# Remodelling a helical minibinder against a VapA/VapB family protein

Target, a VapA/VapB family virulence-associated protein from Bacteroidota (possibly one domain of it): MALSKEHREAAASEAKKFFNGKISDNELNECLTTVKSGSNSVPAQGSFICAVFYWRIHLVQGSKSFTGNAGGIGFVGGGSTNGDIYLASGVSINELLNNTTSFQFNSAAVYLNVNFFDTNSKFLGSYQGGGIGTCPGTGGGTGVWS

Starting binder, an 80-residue minibinder: SLFSEESLKEQFYEMVDQILPNASEEQKEELLSLYYEFADVMDSGNEEDLKKLLERMGKFLKENFGIEFDVEEVLDFFLQ

Here is the predicted structure of the unmutated complex.
Amino acid sequence: MALSKEHREAAASEAKKFFNGKISDNELNECLTTVKSGSNSVPAQGSFICAVFYWRIHLVQGSKSFTGNAGGIGFVGGGSTNGDIYLASGVSINELLNNTTSFQFNSAAVYLNVNFFDTNSKFLGSYQGGGIGTCPGTGGGTGVWS
Amino acid sequence: SLFSEESLKEQFYEMVDQILPNASEEQKEELLSLYYEFADVMDSGNEEDLKKLLERMGKFLKENFGIEFDVEEVLDFFLQ
């Protein structure tokens, strides 16, 4: 599914606001570039549920599943999406699957973006999917692939 | 990490301050408590505990912030 440029730009803007000095400029720039124009990717499915300040995000890539808990801006709803994980420069899918410990997310109508980081706040990659959803919001939290 | 256990409380409060800038410390503590309870309930999968948690959160949000939602509709999303 082709994702709209408007959704990717909005997700990048929200990610920039979220990180406000929390990660290095180099990692932020890598994240924003990947969110806006990433092309090296693997397919993945996503779903999420939100209850105001609590978000549960689930992704499937191959035989691995990501489960994340986040606090964030939202109301009540959920959704499911199909898309891809776009890998950061020099990051393999195995590094992302093995090392993810935290994430930042952005959701809009029919769009979910999840940006993955390791324990040192190294940006690993960006899930971007489109589908069905009714809960726009942004936030961040922790999660792992298993 | 962005939400390591050492920084989770502080980062959660920062997000709440962006949305509800007038929330008291006690209100933010309750929101964080609800967050942890949701994580636990979702890990266990207990439907009755989830419903009770949604009802408690709904009462809290309505009384403190005027925020309302349909508990049964949310419960249906969680159980799919």
């Amino acid at each position: 599914m082709a994702l709209s440029k408007e959704h990717r730009e909005a997700a990048a803007s929200e990610a920039k606001k979220f990180f406000n000095g929390k990660i290095s400029d180099n990692e932020l720039n890598e994240c924003l570039t990947t969110v806006k124009s990433g092309s090296n990717s693997v397919p993945a499915q996503g779903s999420f549920i939100c209850a105001v300040f609590y978000w549960r995000i689930h992704l499937v890539q191959g035989s691995k599943s990501f489960t994340g808990n986040a606090g964030g801006i939202g109301f009540v709803g959920g959704g499911s999406t199909n898309g891809d994980i776009y890998l950061a420069s020099g990051v393999s899918i195995n590094e992302l699957l093995n090392n993810t410990t935290s994430f930042q997310f952005n959701s809009a109508a029919v769009y979910l973006n999840v940006n993955f980081f390791d324990t040192n706040s190294k940006f690993l990659g960006s899930y971007q999917g489109g589908g069905i959803g009714t809960c726009p919001g942004t936030g961040g939290g922790t999660g792992v692939w298993s | 990490s962005l939400f390591s256990e050492e920084s989770l409380k502080e980062q959660f409060y920062e997000m709440v301050d962006q949305i509800l800038p007038n929330a008291s410390e006690e209100q933010k503590e309750e929101l964080l408590s609800l967050y942890y309870e949701f994580a636990d309930v979702m890990d266990s999968g207990n439907e009755e505990d989830l419903k009770k948690l949604l009802e408690r959160m709904g009462k809290f949000l309505k009384e403190n912030f005027g925020i309302e939602f349909d508990v049964e509709e949310v419960l249906d999303f969680f159980l799919q």

The target site is mostly hydrophobic. Phe18 and Phe19 lie on a helix, with Lys22 and Ile23 in the loop beyond. Strands contribute Ile49, Ala51, Tyr54 and Arg56, a glycine-rich run from Asn69 to Ile73, and Val76 to Gly78. Val52 and Phe53 sit in a loop, as do Asp118 to Ser121. The binder meets this surface with an N-terminal loop and four helices. Its loop lies near Phe18, Phe19 and Thr119, helices 1 and 2 cover Phe53, Tyr54 and the glycines, and helices 3 and 4 reach Ile49 to Val52 and Val76 to Gly78.

All structures and binding effects discussed here are computed, not measured in any experiment. Each round changes two binder residues together and is compared with the baseline, the best design so far.

## Helix 1 and its partners

The first round makes the edit E14K/F78L in the starting design. Glu14, on binder helix 1, forms a salt bridge with target Lys22. Phe78, on helix 4, packs against target Ile49 and Ala51. The edit is predicted to be damaging, so the starting design remains the baseline. The model finds no dependable placement for the edited binder, and the new contacts cannot be read. A likely factor is charge, since Lys14 would bring a second positive group towards Lys22, but the share due to F78L is unresolved.

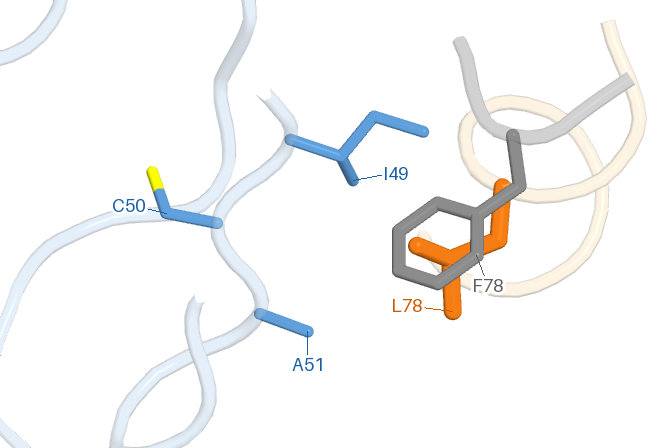
Close-up of F78L near target Ile49, Cys50 and Ala51, with the old side chain in gray, the new one in orange and the target's residues in blue. Only one of the repeated predictions is pictured each time, with dashes for its possible hydrogen bonds; the discussion ignores those that don't recur across predictions.

The next edit is Q11M/L34I. Gln11 lies on helix 1 and Leu34 on helix 2, and neither holds a steady contact with the target. This edit is predicted to be advantageous, and the edited design becomes the baseline. Met11 now packs on target Phe18, Gly71 and Gly140, while Ile34 still has no steady contact. Elsewhere, binder Met15 also reaches Ile73, and the backbone of Met42 hydrogen-bonds to Arg56. Replacing a polar side chain with a hydrophobic one probably suits the surface around Phe18, although the two edits are not tested apart.

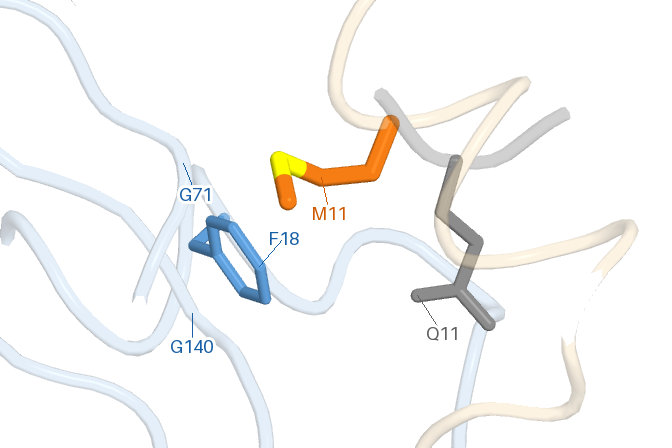
Close-up of Q11M near target Phe18, Gly71 and Gly140.

## The N-terminal loop and helix 2

L2Q/M15L comes next. In the baseline, Leu2 of the binder's N-terminal loop packs on target Phe19, Ser102, Phe103 and Phe117, and its backbone hydrogen-bonds to Ser102 and Ser121. Met15, on helix 1, packs on Ile73. The model rates the pair as damaging, and the baseline stands. Gln2 makes only light contact with Lys22, Thr119 and Ser121, whereas Leu15 packs on Gly72 and Ile73. Binder Phe3 gains packing on Phe117 and a backbone hydrogen bond to Ser121, without rescuing the design. The polar Gln2 is probably a poor match for the target's phenylalanines, though M15L may contribute.

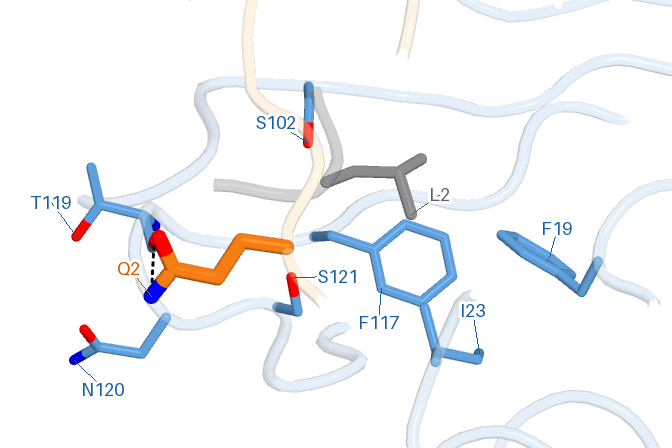
Close-up of L2Q near target Phe19, Ile23, Ser102, Phe117, Thr119, Asn120 and Ser121.

The following round tests F3H/Y35M. Phe3, in the N-terminal loop, packs on target Phe18, Gly140 and Gly141. Tyr35, on helix 2, packs on Tyr54, Ala70 and Gly71, and its side chain hydrogen-bonds to the backbone of Asn69. Together the changes are predicted to be strongly damaging, and the baseline is kept. The modelled complex is too uncertain for its contacts to be interpreted. One plausible loss is the hydrogen bond from Tyr35, which a methionine side chain cannot replace, but F3H could equally be at fault.

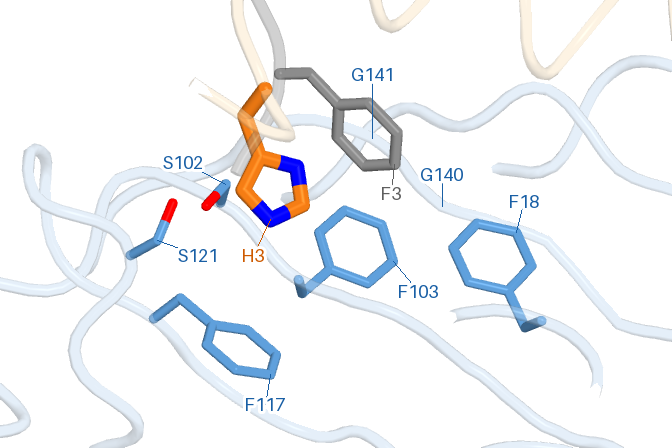
Close-up of F3H near target Phe18, Ser102, Phe103, Phe117, Ser121, Gly140 and Gly141.

S1D/F38L returns to the start of the chain. Ser1 pairs backbone to backbone with target Thr119, packs on it, and makes a further backbone hydrogen bond to Ser121. Phe38, on helix 2, packs on target Tyr54. This edit is predicted to be tolerated, with no clear change, so the baseline does not move. Asp1 touches Thr119 and Ser121 only lightly, while Leu38 still packs on Tyr54. Binder Tyr35 gains packing on Asn69 and a side-chain hydrogen bond to the backbone of Ala70, but Met15 loses Ile73. Leucine probably suffices at position 38 because it stays hydrophobic against the tyrosine.

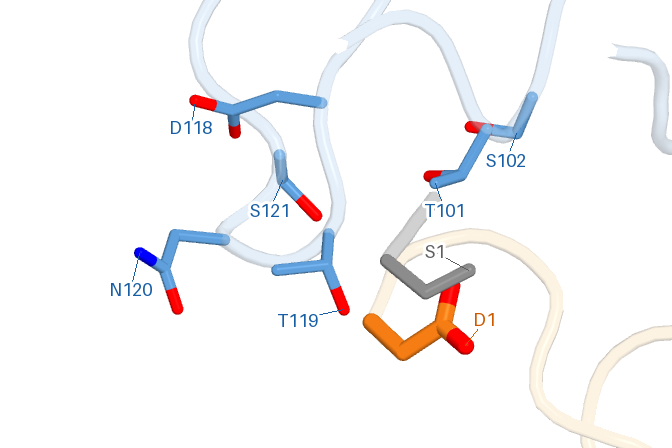
Close-up of S1D near target Thr101, Ser102, Asp118, Thr119, Asn120 and Ser121.

In L2M/F12L, both positions receive another hydrophobic residue. Leu2 has the contacts with Phe19, Ser102, Phe103, Phe117 and Ser121 described above, and Phe12, on helix 1, packs on target Phe53. The outcome is again predicted to be tolerated, and the baseline is unchanged. Met2 packs on Ile23 and keeps a backbone hydrogen bond to Ser121, while Leu12 packs on Gly71 instead of Phe53. Tyr35 again picks up Asn69 and the backbone of Ala70. Retained hydrophobicity at both positions may explain why these shifts cost so little.

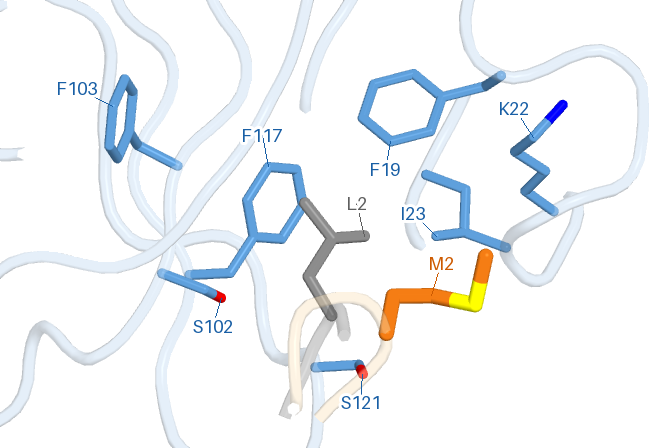
Close-up of L2M near target Phe19, Lys22, Ile23, Ser102, Phe103, Phe117 and Ser121.

## Arg56, Val52 and the neighboring strands

The edit D43S/F69L concerns the other end of helix 2 and a later loop. Asp43 forms a salt bridge with target Arg56, and Phe69 packs on target Val76. The prediction is damaging, and the baseline stays in place. Ser43 only brushes Arg56, and Leu69 makes slight contact with Val52 and Val76. The backbone hydrogen bond from Met42 to Arg56 also disappears, while Met15 gains Gly139. Serine carries no charge to balance the arginine, a likely part of the cost, though weaker packing at position 69 may matter too.

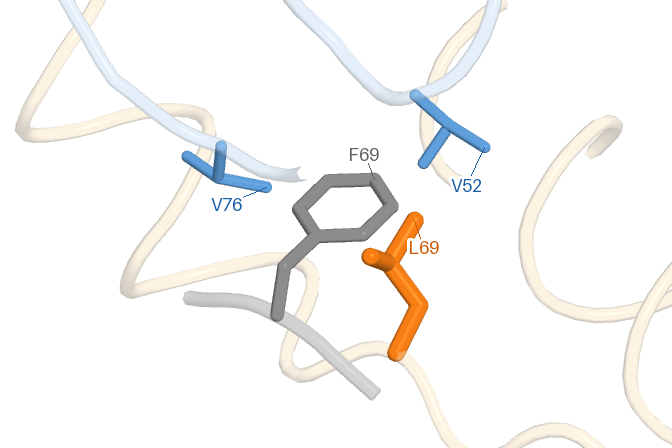
Close-up of F69L near target Val52 and Val76.

L2F/F38V then revisits two positions. Leu2 sits among Phe19, Ser102, Phe103 and Phe117 of the target, and Phe38 packs on Tyr54. The combination is predicted to be strongly damaging and is not carried forward. No trustworthy arrangement emerges, so the contacts cannot assign the cause. Size is a possible factor at either position, since Phe2 is bulkier than leucine and Val38 is smaller than phenylalanine.

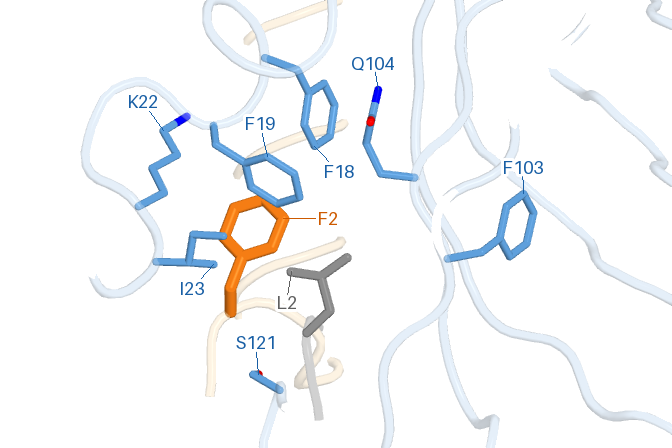
Close-up of L2F near target Phe18, Phe19, Lys22, Ile23, Phe103, Gln104 and Ser121.

With L61S/F78I, the changes fall on helices 3 and 4. Leu61 packs on target Val52, and Phe78 packs on Ile49, Ala51 and Tyr54. Here too the edit is predicted to be strongly damaging, leaving the baseline as it was. The model again gives no clear picture of the edited interface. The small, polar Ser61 is probably a poor partner for Val52, but the loss of the aromatic ring at position 78 cannot be excluded as a cause.

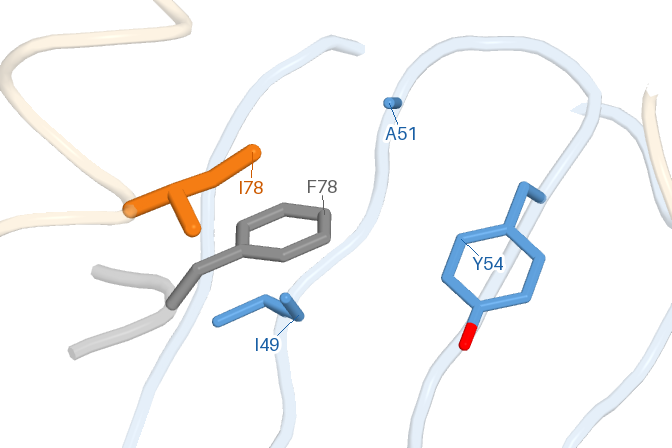
Close-up of F78I near target Ile49, Ala51 and Tyr54.

The edit S44A/F77L pairs a helix 2 residue with one on helix 4. Ser44 has no steady target contact, and binder Phe77 packs on the target's Gly77. The model predicts the pair to be advantageous, and it enters the baseline. Yet the listed contacts hardly change: Ala44 still has none, and Leu77 still packs on Gly77. They therefore do not explain the gain or show which edit supplies it.

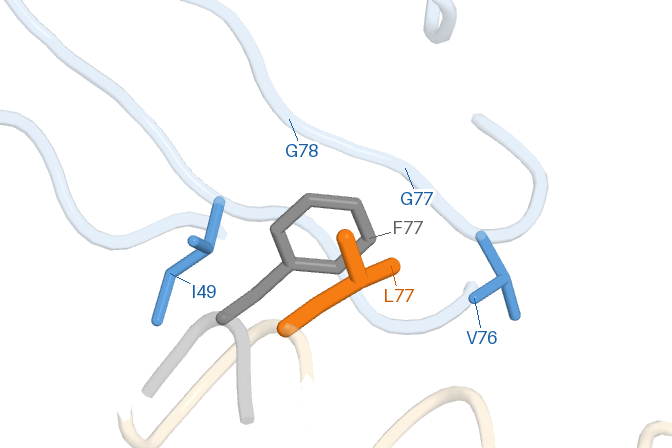
Close-up of F77L near target Ile49, Val76, Gly77 and Gly78.

Next comes D43E/L61F. Asp43 holds its salt bridge with target Arg56, and Leu61 packs on Val52. This round is predicted to be strongly damaging, and the baseline remains. Glu43 makes only light contact with Arg56, while Phe61 packs on both Val52 and Phe53, and binder Ile19 gains Phe53. Glutamate has the same charge as aspartate but a longer side chain, which may suit this salt bridge less well. The added bulk of Phe61 is an equally open explanation.

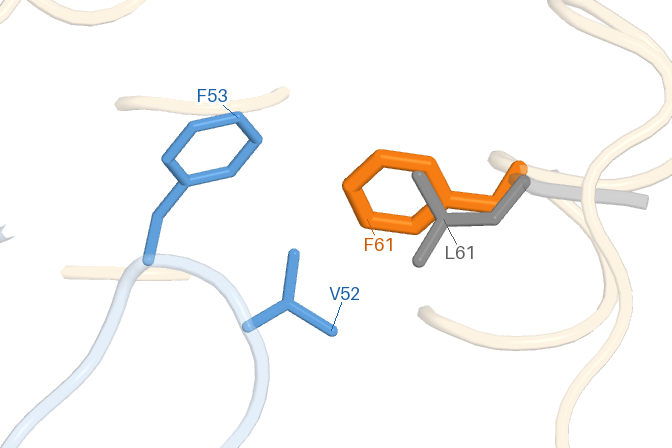
Close-up of L61F near target Val52 and Phe53.

## The glycine-rich strand and Asn69

L8F/Y35W enlarges two side chains facing the middle of the site. Leu8, on helix 1, only grazes target Gly140, and Tyr35, on helix 2, packs on Tyr54, Ala70 and Gly71. The edit is predicted to be strongly advantageous and becomes part of the baseline. Phe8 now packs on Gly71. Trp35 packs on Tyr54, Asn69, Ala70 and Gly71, and its side chain hydrogen-bonds to the backbone of Ala70. In the N-terminal loop, Ser1 gains a backbone pairing with Asp118, and Leu2 packs on Ser102 and Phe103 but loses its backbone hydrogen bond to Ser121. Met15 no longer packs on Gly71. The larger aromatic surface probably helps, but the gain belongs to the pair.

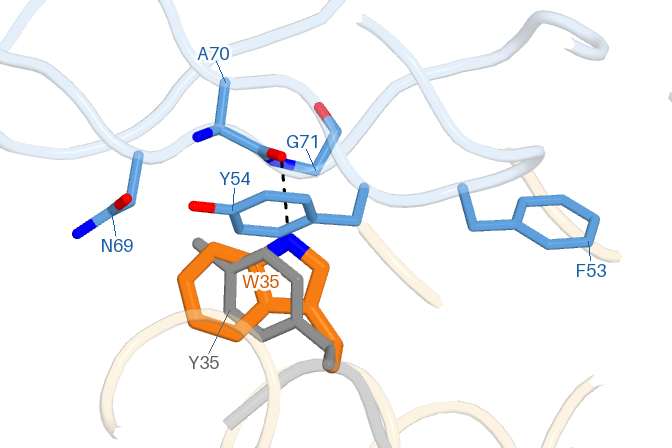
Close-up of Y35W near target Phe53, Tyr54, Asn69, Ala70 and Gly71.

F38L/A39S changes two neighbors on helix 2. Phe38 packs on target Tyr54, and Ala39 packs on Asn69. The model predicts that the edit is tolerated, with about the same outcome as the baseline, which is retained. Leu38 keeps Tyr54. Ser39 packs on Asn69 and also hydrogen-bonds to it, and Asp43 gains a hydrogen bond to the same residue. Polar Ser39 suits polar Asn69, yet the extra hydrogen bonds bring no clear net benefit.

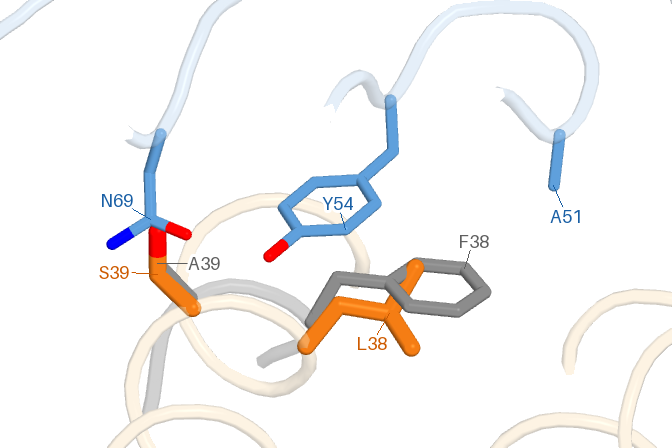
Close-up of A39S and F38L near target Ala51, Tyr54 and Asn69.

A39S/D76R keeps the serine and adds a charge reversal on helix 4. Ala39 packs on target Asn69, whereas Asp76 has no steady target contact. This edit is likewise predicted to be tolerated, and the baseline holds. Ser39 hydrogen-bonds to Asn69, Arg76 remains without a steady contact, and Ile19 gains Phe53. The absence of a target partner at position 76 probably explains why its change of charge matters little.

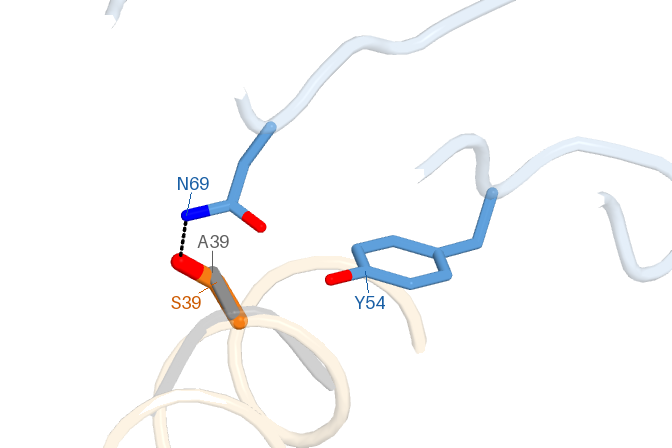
Close-up of A39S near target Tyr54 and Asn69.

## Helix 4 and the outlying positions

In F65L/F78M, Phe65 of helix 3 has no steady target contact, while Phe78 packs on target Ile49, Cys50 and Ala51. The predicted effect is damaging, and the edit is left out of the baseline. Leu65 still makes no steady contact, and Met78 packs on Ile49, Ala51 and Tyr54. At the N-terminus, Ser1 loses its backbone hydrogen bonds to Asp118 and Ser121, and the one from Leu2 moves from Ser102 to Ser121. These losses fit a weaker interface, but do not show which edit causes them.

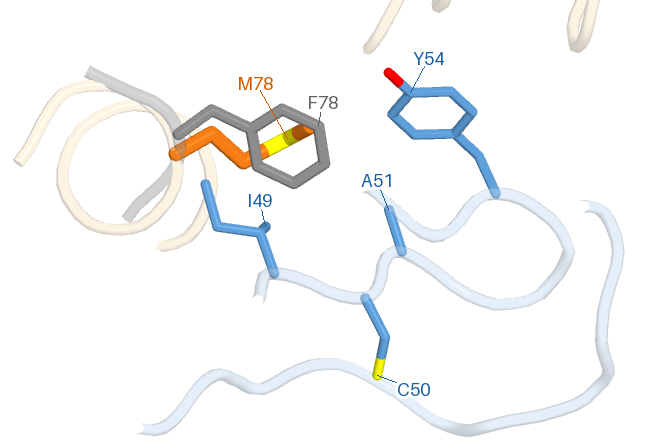
Close-up of F78M near target Ile49, Cys50, Ala51 and Tyr54.

F38Y/L77Y places tyrosine at two contact positions. Phe38 packs on target Tyr54, and binder Leu77 packs on target Gly77. The pair is predicted to be tolerated, without a clear shift from the baseline, which stays. Tyr38 holds Tyr54, and Tyr77 spreads over Val76, Gly77 and Gly78. Ile19 gains Phe53 and Ile67 gains Phe75, while Phe78 loses Cys50. Tyr38 is still aromatic, which probably helps it to stand in for phenylalanine.

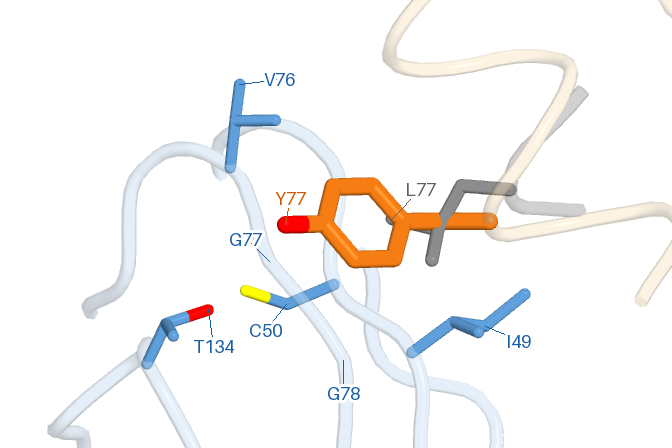
Close-up of L77Y near target Ile49, Cys50, Val76, Gly77, Gly78 and Thr134.

The edit S1D/Y13F tests the first residue again. Ser1 pairs through its backbone with target Asp118 and Thr119 and hydrogen-bonds to Ser121, while Tyr13, on helix 1, has no steady contact. It is predicted to be tolerated, and the baseline is kept. Asp1 retains the bonds to Thr119 and Ser121 but not the one to Asp118, and Phe13 remains without contact. Leu2 gains a backbone bond to Ser121 but loses its bond to Ser102 and its packing on Phe103. Because Ser1 works largely through its backbone, a new side chain there may matter less.

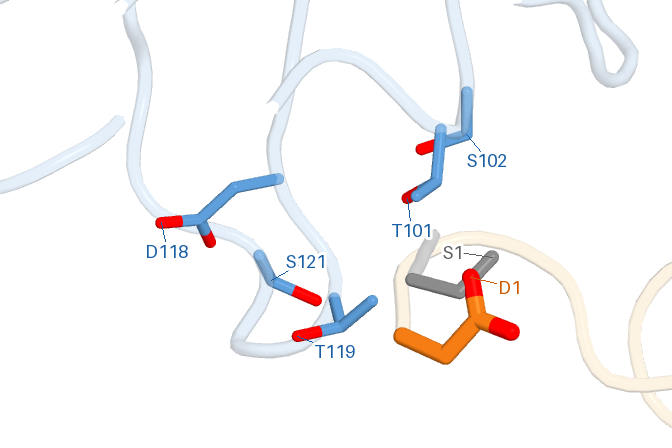
Close-up of S1D near target Thr101, Ser102, Asp118, Thr119 and Ser121.

For E37Q/L79T, neither original residue has a steady target contact: Glu37 is on helix 2 and Leu79 on helix 4. The model predicts the edit to be tolerated, so the baseline is unchanged. Gln37 and Thr79 also lack steady contacts, which is consistent with the small effect.

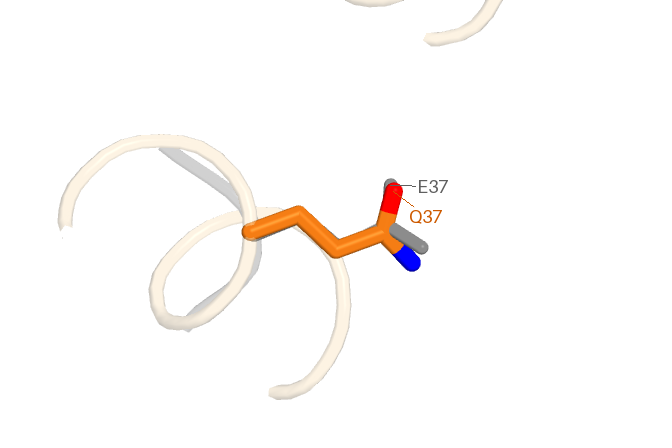
Close-up of E37Q, with no target residue close enough to be drawn.

L20W/F78M combines a loop residue with helix 4. Leu20 packs on target Phe53, and Phe78 on Ile49, Cys50 and Ala51. The prediction is tolerated, and the baseline stands. Trp20 has no steady contact, while Met78 packs on Ile49, Ala51 and Tyr54. Binder Ile34, Trp35 and Met57 gain Phe53; in return, Phe12 loses Gly71, Val16 loses Phe53 and Gln18 loses Ile73. Other hydrophobic residues still cover Phe53, perhaps offsetting the loss of Leu20.

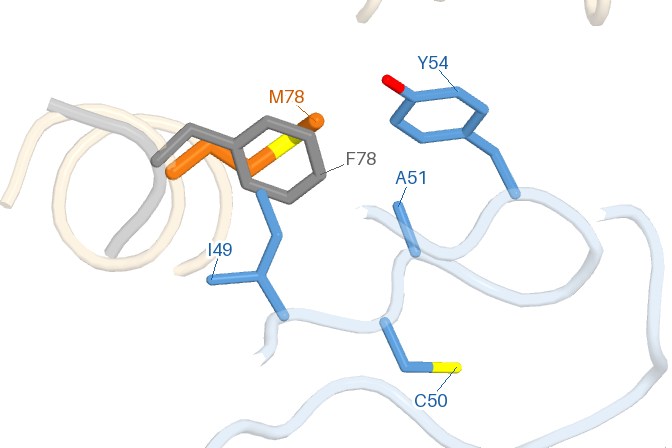
Close-up of F78M near target Ile49, Cys50, Ala51 and Tyr54.

## The assembled interface

The overall best design is the baseline set by L8F/Y35W. It also carries Q11M/L34I and S44A/F77L, and relative to the starting design the combined changes are predicted to be strongly advantageous.

Final binder: SLFSEESFKEMFYEMVDQILPNASEEQKEELLSIWYEFADVMDAGNEEDLKKLLERMGKFLKENFGIEFDVEEVLDLFLQ

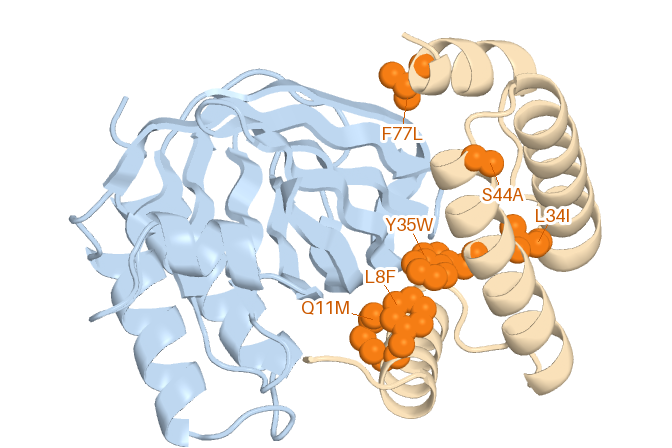
The whole final complex, with the target in pale blue, the binder in pale orange and the side chains that differ from the start as orange spheres.

## What this target wants from a binder

The predictions favor a broad hydrophobic interface held in place by a few polar contacts. At its center, position 35 favors a large aromatic side chain that can also hydrogen-bond: tryptophan appears in the strongest gain, methionine in a strongly damaging pair. Phe8 and Met11 extend the hydrophobic cover over Gly71, Phe18 and Gly140, though each arrives with a partner edit.

In the N-terminal loop, position 2 favors leucine, with methionine tolerated; glutamine and phenylalanine both occur in damaging pairs. Phe3 is best kept, while position 1 accepts serine or aspartate.

The charged contacts call for acidic residues: Glu14 opposite Lys22 and Asp43 opposite Arg56. Reversing the first charge is a risk, and both serine and glutamate at position 43 belong to damaging pairs.

Position 61 favors leucine against Val52, since both serine and phenylalanine fall in strongly damaging pairs. Phe69 is the safer choice beside Val76. Position 38 accepts phenylalanine, leucine or tyrosine against Tyr54, but valine is doubtful. Position 39 accepts alanine or serine, and position 77 leucine or tyrosine. Phe78 remains the cautious choice: leucine and isoleucine appear only in damaging pairs, and methionine gives mixed results.

The predictions advise against polar replacements at buried hydrophobic contacts and against counting contacts as gains in themselves. Because every edit is made in a pair, these preferences remain provisional until the changes are tested singly.